Researcher: The binder covers a patch of helices and loops, dotted with aromatic and charged side chains, on a DinB family protein from Bacteroidota.

The target sequence is MKNFTDSRPKPNEYNSFYKGYIDQVKDDDFYQALSDALTSIVAFYKNIPAGKWEHRYAPDKWTIKELLLHIIDAERIFACRALRIARNDMTPLPAFDESKYTPASKANLRTPGSLIEEYIAVRESTLHLFKYMDDEAIGRIGIASDSPASPRALGFIIAGHELHHVNIIKERYLLQTP

The starting minibinder is MARRKADVTPEDERRARELVRRLMRGDASAKDELDALGERLFPDFPEQAISFQRAAIETVREERRR

Predicted complex (target, then binder):
């Protein structure tokens, strides 16, 4: 079976507000980017100093725990959209308010280890979902948040959204040591 | 970084509606301005930026149906 993750989504497969996340993924293979995160990005999370996990670089900003759980929550939602569209379910899928999930999640009550375990489990599920999609399914265009979406675009969005936030952690949370 | 969505003012909403009206009149440059407004108001919240732009479009469409 051909590798269906090796071409980039066309502009009609996503809303322009997601282009920045897609552009974070430099090569044409979002599946490889998602898979590589289980080694390189998991290692990055495991090496975050224990004292930084509840750091906020400004009073109105999330902690690293809140940000990681936001990445996990968004991946679940994007993967669910990808699943439904891949299965030819053309029901318009609802938006979600990213800013409401984090306070309700109570992420700061979690340990870093439990968050990293959940991240790994969700990513492994996402990889299984995409691994066996064919050309027809991965390019199918449905509606999410009143916008076009394809499973291909959603795969890039999952990868790029994480890369975007990992860069924020590095630049905003960790560079202001000690 | 990830932060709560910005407070949207009535002036922001009026600006969004004016940009939608320009777009419907064929002024293609209004699209870039509308996208820039959404990105300014919701820099880490693409779903909220989409929702904001959609609300402006629907409001202008309802005006035209009257």
């Amino acid at each position: 079976m051909k590798n269906f993750t090796d071409s980039r989504p066309k502009p009609n497969e996503y809303n322009s507000f997601y282009k920045g996340y897609i552009d974070q993924v430099k090569d044409d293979d979002f599946y490889q980017a998602l898979s590589d995160a289980l080694t390189s990005i998991v290692a990055f999370y495991k090496n975050i100093p224990a004292g930084k996990w509840e750091h906020r670089y400004a009073p109105d900003k999330w902690t690293i725990k809140e940000l990681l759980l936001h990445i996990i929550d968004a991946e679940r939602i994007f993967a669910c959209r990808a699943l439904r569209i891949a299965r030819n379910d053309m029901t318009p899928l609802p938006a979600f308010d990213e800013s409401k999930y984090t306070p309700a999640s109570k992420a700061n009550l979690r340990t870093p280890g439990s968050l990293i375990e959940e991240y790994i489990a969700v990513r492994e599920s996402t990889l299984h979902l995409f691994k066996y999609m064919d050309d027809e399914a991965i390019g199918r265009i449905g509606i999410a948040s009143d916008s076009p979406a394809s499973p291909r675009a959603l795969g890039f969005i999952i990868a790029g959204h994480e890369l975007h936030h990992v860069n924020i952690i590095k630049e905003r949370y960790l560079l202001q040591t000690p | 970084m990830a932060r709560r969505k910005a407070d949207v003012t009535p002036e922001d909403e009026r600006r969004a509606r004016e940009l939608v009206r320009r777009l419907m009149r064929g002024d293609a440059s209004a699209k870039d301005e509308l996208d820039a407004l959404g990105e300014r108001l919701f820099p880490d919240f693409p779903e909220q930026a989409i929702s904001f732009q959609r609300a402006a479009i629907e409001t202008v469409r309802e005006e035209r149906r009257r």

Modeller: All structures and binding effects here are computed estimates that only experiments could confirm.

Researcher: What does E47Q do? Binder E47, in helix 3, forms a salt bridge with target R81 and hydrogen bonds to Y18, S145 and the F96 backbone.

Modeller: Computed binding goes down sharply, and no reliable pose emerges. Glutamine has similar length but no charge, so the pairing with R81 probably matters.

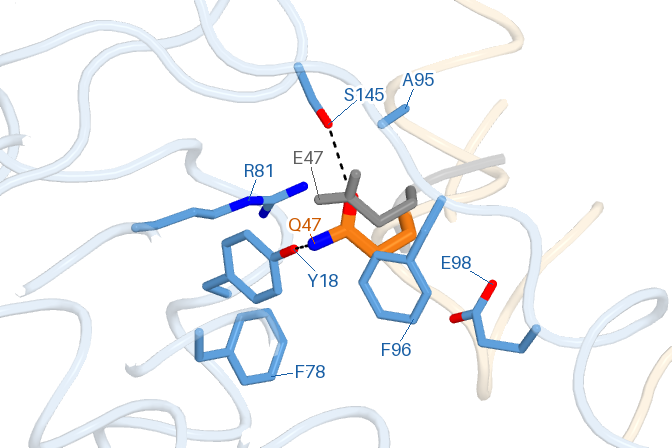
E47Q near target Y18, R81 and S145, with the old side chain gray, the new one orange and target residues blue. These views use one predicted model apiece and draw its polar contacts as dashes; only those that persist from model to model count as bonds in the text.

Researcher: And M1L with Q48H? Binder M1 rests against target W62, L67 and H165, while Q48 hydrogen-bonds to the F96 backbone.

Modeller: This mutant is inferior by the score. L1 keeps those neighbours, but H48 bonds to target D97 instead of F96, and binder E47 loses touch with E98. That rearrangement may be the cost, though neither substitution is isolated.

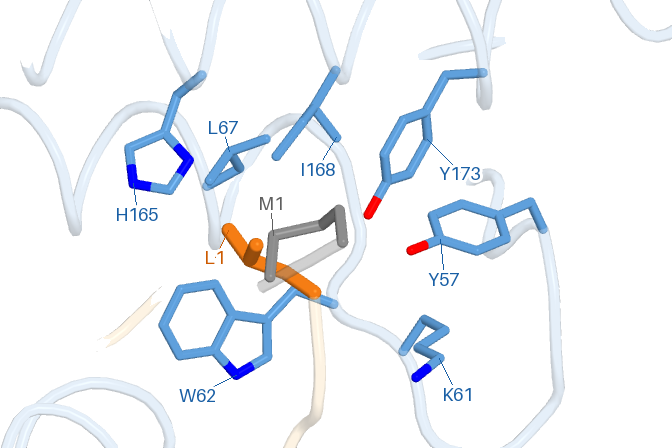
M1L beside target W62, L67 and H165.

Researcher: What about A2V and E39K? Binder A2 grazes target K61 and W62, and E39, in helix 2, lies against F17.

Modeller: The modelled interface deteriorates. V2 meets target D60, K61 and W62, and K39 still touches F17. However, binder K5 loses its salt bridge to D97 and E47 its backbone bond to E98, which may outweigh the added packing.

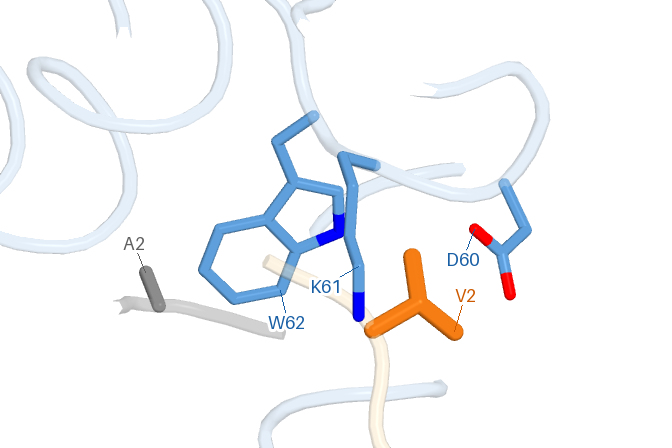
A2V with target D60, K61 and W62.

Researcher: Suppose D44N, F45Y and E47D come together. In the binder's loop, D44 hydrogen-bonds to target H164 and F45 contacts W62, E98 and S99; E47 holds R81.

Modeller: The predicted effect is strongly negative, leaving no trustworthy placement. A shorter acid might fit the R81 site less well, but the other substitutions could equally be responsible.

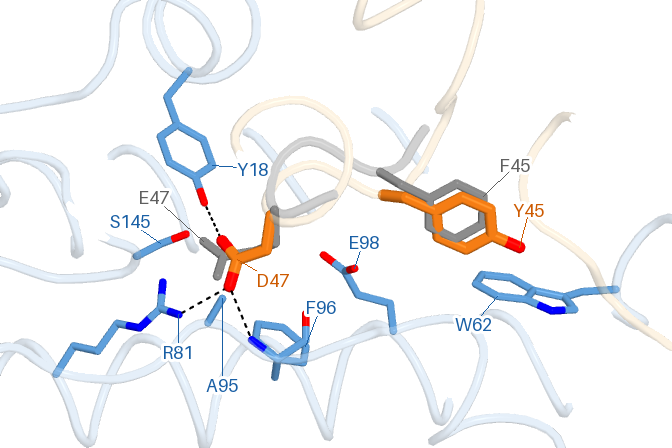
E47D and F45Y among target Y18, W62, R81 and E98.

Researcher: How about R3I, D35E and G38S? Binder R3 lies against the like-charged target K61, D35 hydrogen-bonds to S16, and G38 skims F17.

Modeller: By the score this is far inferior, and the pose is unresolved. Longer side chains at 35 and 38 might crowd target S16 and F17, but the blame cannot be apportioned.

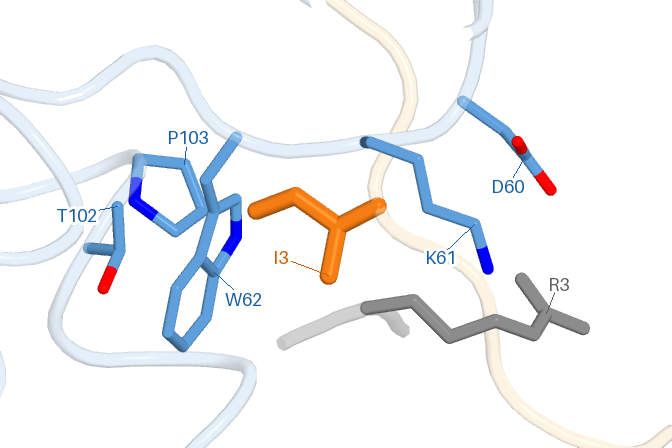
R3I near target D60, K61 and W62.

Researcher: Take R4M, P46V and I50Q. Binder R4 hardly reaches target D60, P46 nestles against F17, Y18 and Y21, and I50 covers N15, F17 and Y18.

Modeller: The modelled interface deteriorates severely, with no dependable pose. Proline suits the start of a helix and isoleucine suits an aromatic surface, so losing either could plausibly hurt.

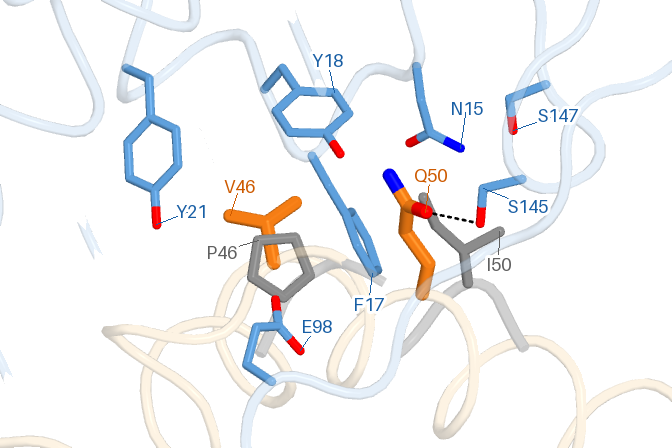
I50Q and P46V by target N15, F17, Y18 and Y21.

Researcher: What if E47D comes with D35N and F45G? The original residues engage target R81, S16 and W62, respectively.

Modeller: Computed binding goes down. D47 still reaches R81, so aspartate can serve, but it loses S145 and sits near the like-charged E98. G45 offers almost no packing, while N35 keeps S16 and adds F17. The losses at 45 and 47 are the likelier causes.

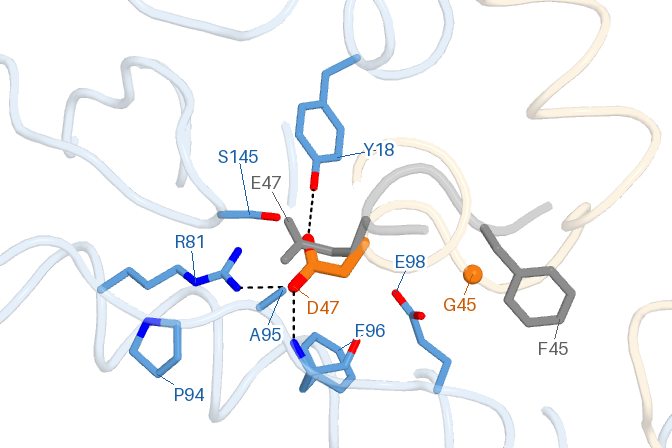
E47D and F45G near target Y18, R81 and E98.

Researcher: And F45M alone, replacing the ring that lies against target W62, E98 and S99?

Modeller: The predicted effect is positive, and this mutant becomes the current lead. M45 retains contact only with E98, so the contacts don't explain the gain. Perhaps a flexible hydrophobic chain fits more easily than a ring.

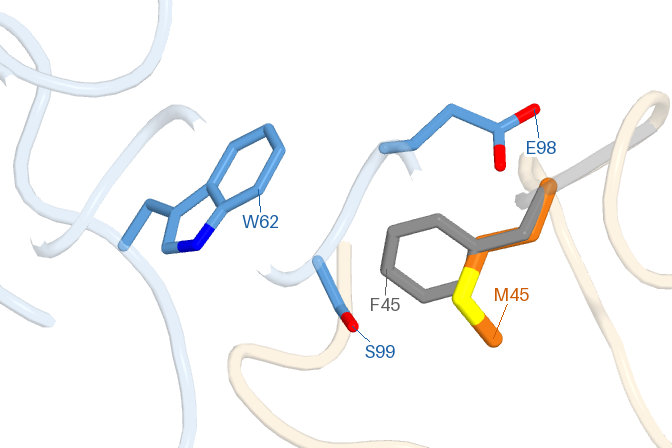
F45M with target W62, E98 and S99.

Researcher: On that background, what do M1K and A49P do? Binder M1 touches target W62 and H165, and A49 touches F17.

Modeller: Computed binding goes down steeply, and the binder cannot be placed with confidence. Proline may distort helix 3, or lysine may bring charge to a hydrophobic contact.

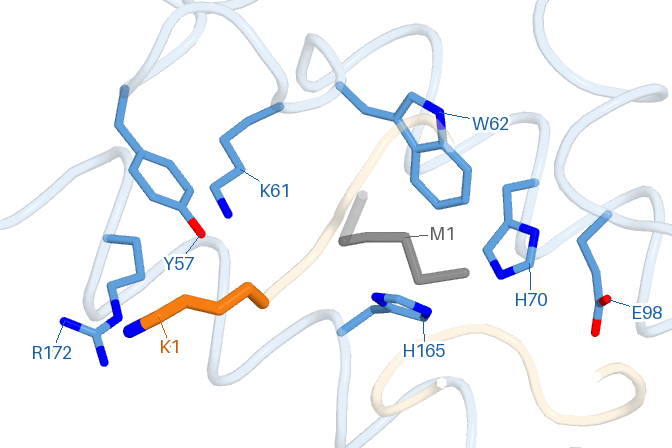
M1K near target K61, W62 and H165.

Researcher: Consider E13R, K31E and D35N. Binder E13, in helix 1, has no lasting target contact, while K31 and D35 both hydrogen-bond to target S16.

Modeller: This mutant is superior by the score and takes over as the current lead. R13 stays uninvolved, E31 both bonds to and presses against S16, and N35 keeps its bond while adding F17. A snugger fit there may help, though no single substitution can claim the credit.

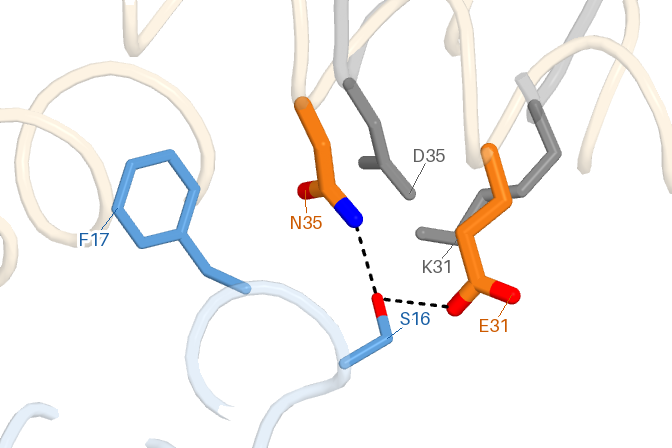
D35N and K31E beside target S16 and F17.

Researcher: What about G38A with E39Q? Binder G38 only brushes target F17, and E39 leans on it.

Modeller: The modelled interface improves, so both carry forward into the current lead. A38 and Q39 each contact F17, binder N35 gains a bond to the S16 backbone, and the P43 backbone bonds to target H164. Alanine may fill a small gap and steady helix 2, and a neutral amide may suit the ring, but their shares are unknown.

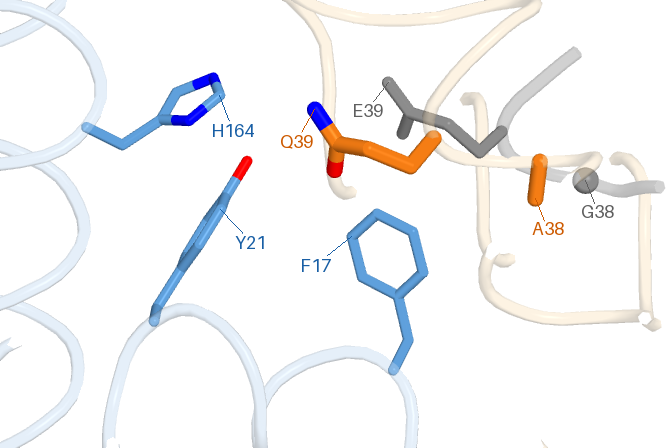
E39Q and G38A near target F17 and Y21.

Researcher: And R3A? In the current lead, binder R3 scarcely meets target D60.

Modeller: Computed binding is essentially unchanged, and the current lead stays. A3 touches target W62, but this end of the binder seems peripheral.

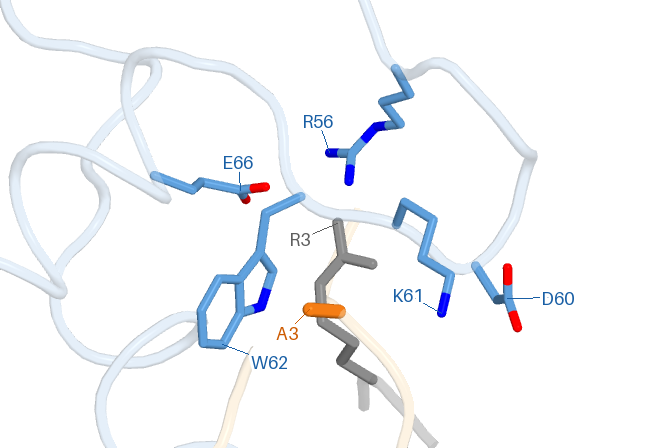
R3A with target D60, K61 and W62.

Researcher: What does N35Q do? Binder N35 hydrogen-bonds to both the side chain and backbone of target S16 and touches F17.

Modeller: Its predicted effect is heavily negative. Q35 loses the backbone bond, binder E31 leaves S16, and P43 releases H164. The extra methylene probably displaces helix 2, which would also fit the earlier mutant containing D35E.

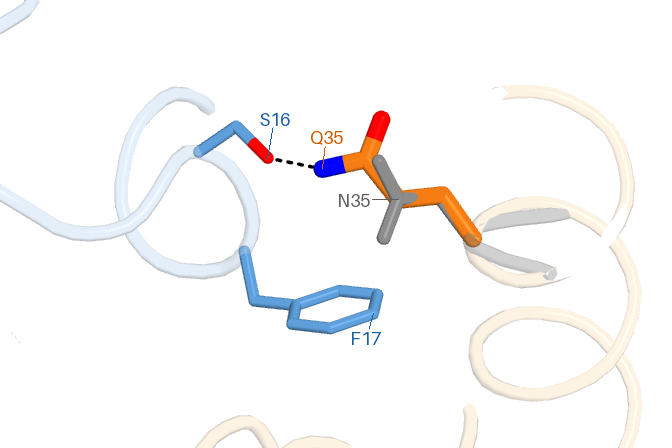
N35Q beside target S16 and F17.

Researcher: And P46F? The binder's proline is now surrounded by target F17, Y18, Y21 and H161.

Modeller: The mutant is greatly inferior by the score. The binder adopts another pose, with F46 against target A43. The original recess is probably too tight for a phenyl ring.

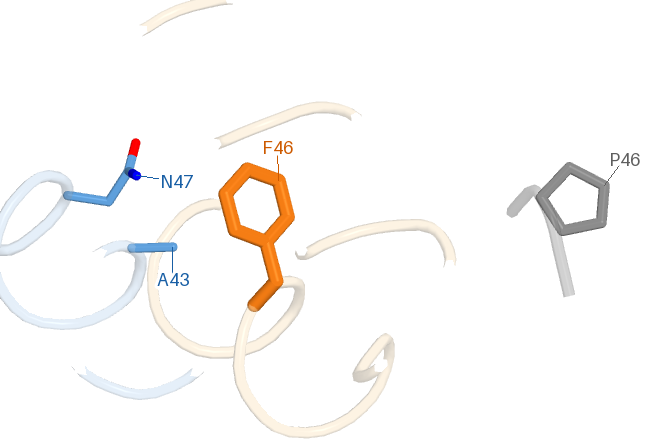
P46F with target A43 and N47.

Researcher: How does R3H fare, replacing the arginine that grazes target D60?

Modeller: The predicted effect is neutral, so it is not kept. H3 contacts target W62, as alanine does, again suggesting a tolerant position.

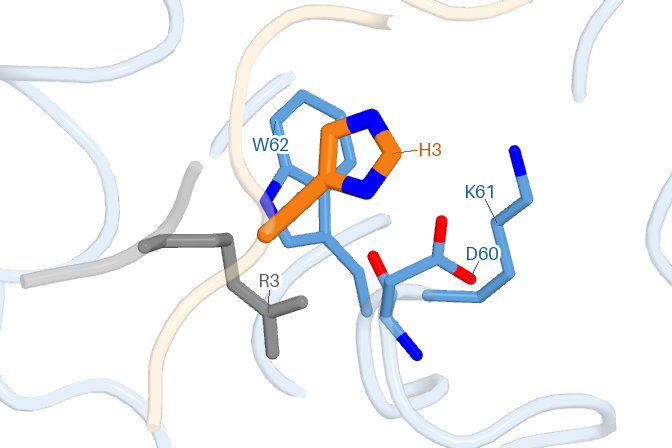
R3H near target D60, K61 and W62.

Researcher: What about Q53L? Binder Q53, in helix 3, lightly touches target N15 and F17.

Modeller: The modelled interface holds about level, and the current lead stands. L53 settles against F17, but extra hydrophobic contact at this edge apparently adds little.

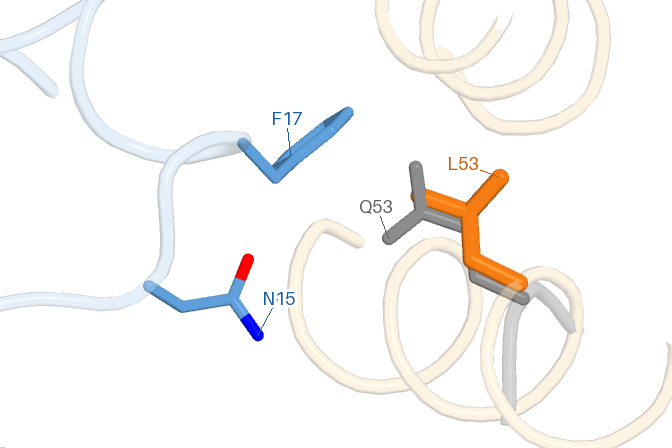
Q53L by target N15 and F17.

Researcher: Which design is best overall?

Modeller: The one combining E13R, K31E, D35N, G38A, E39Q and F45M. It is far superior to the start by the score, with a confidently predicted interface.

Its sequence is MARRKADVTPEDRRRARELVRRLMRGDASAEDELNALAQRLFPDMPEQAISFQRAAIETVREERRR

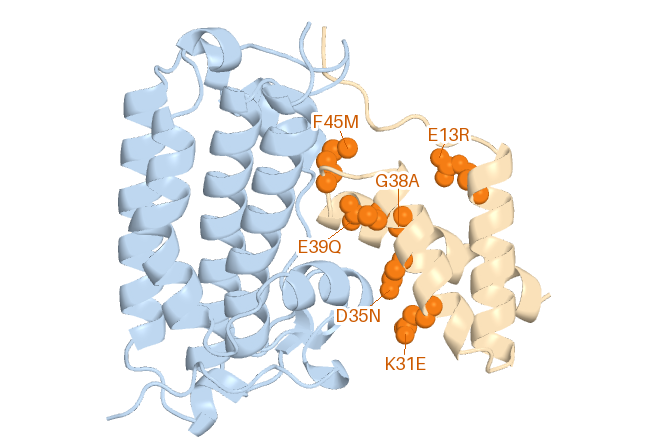
The whole final complex, with the target pale blue, the binder pale orange and side chains differing from the start as orange spheres.

Researcher: So what does this target want from a binder?

Modeller: The predictions favor glutamate at binder position 47, reaching target R81, Y18 and S145, and compact proline at 46 among the aromatic rings. They favor methionine over phenylalanine at 45, and asparagine over glutamine at 35, beside target S16. With less certainty, since these positions change only in combination, they favor E31 at S16 and binder A38, Q39, A49 and I50 around F17. Positions 3 and 53 look more permissive. They argue against neutralizing 47, adding bulk at 46 or lengthening 35.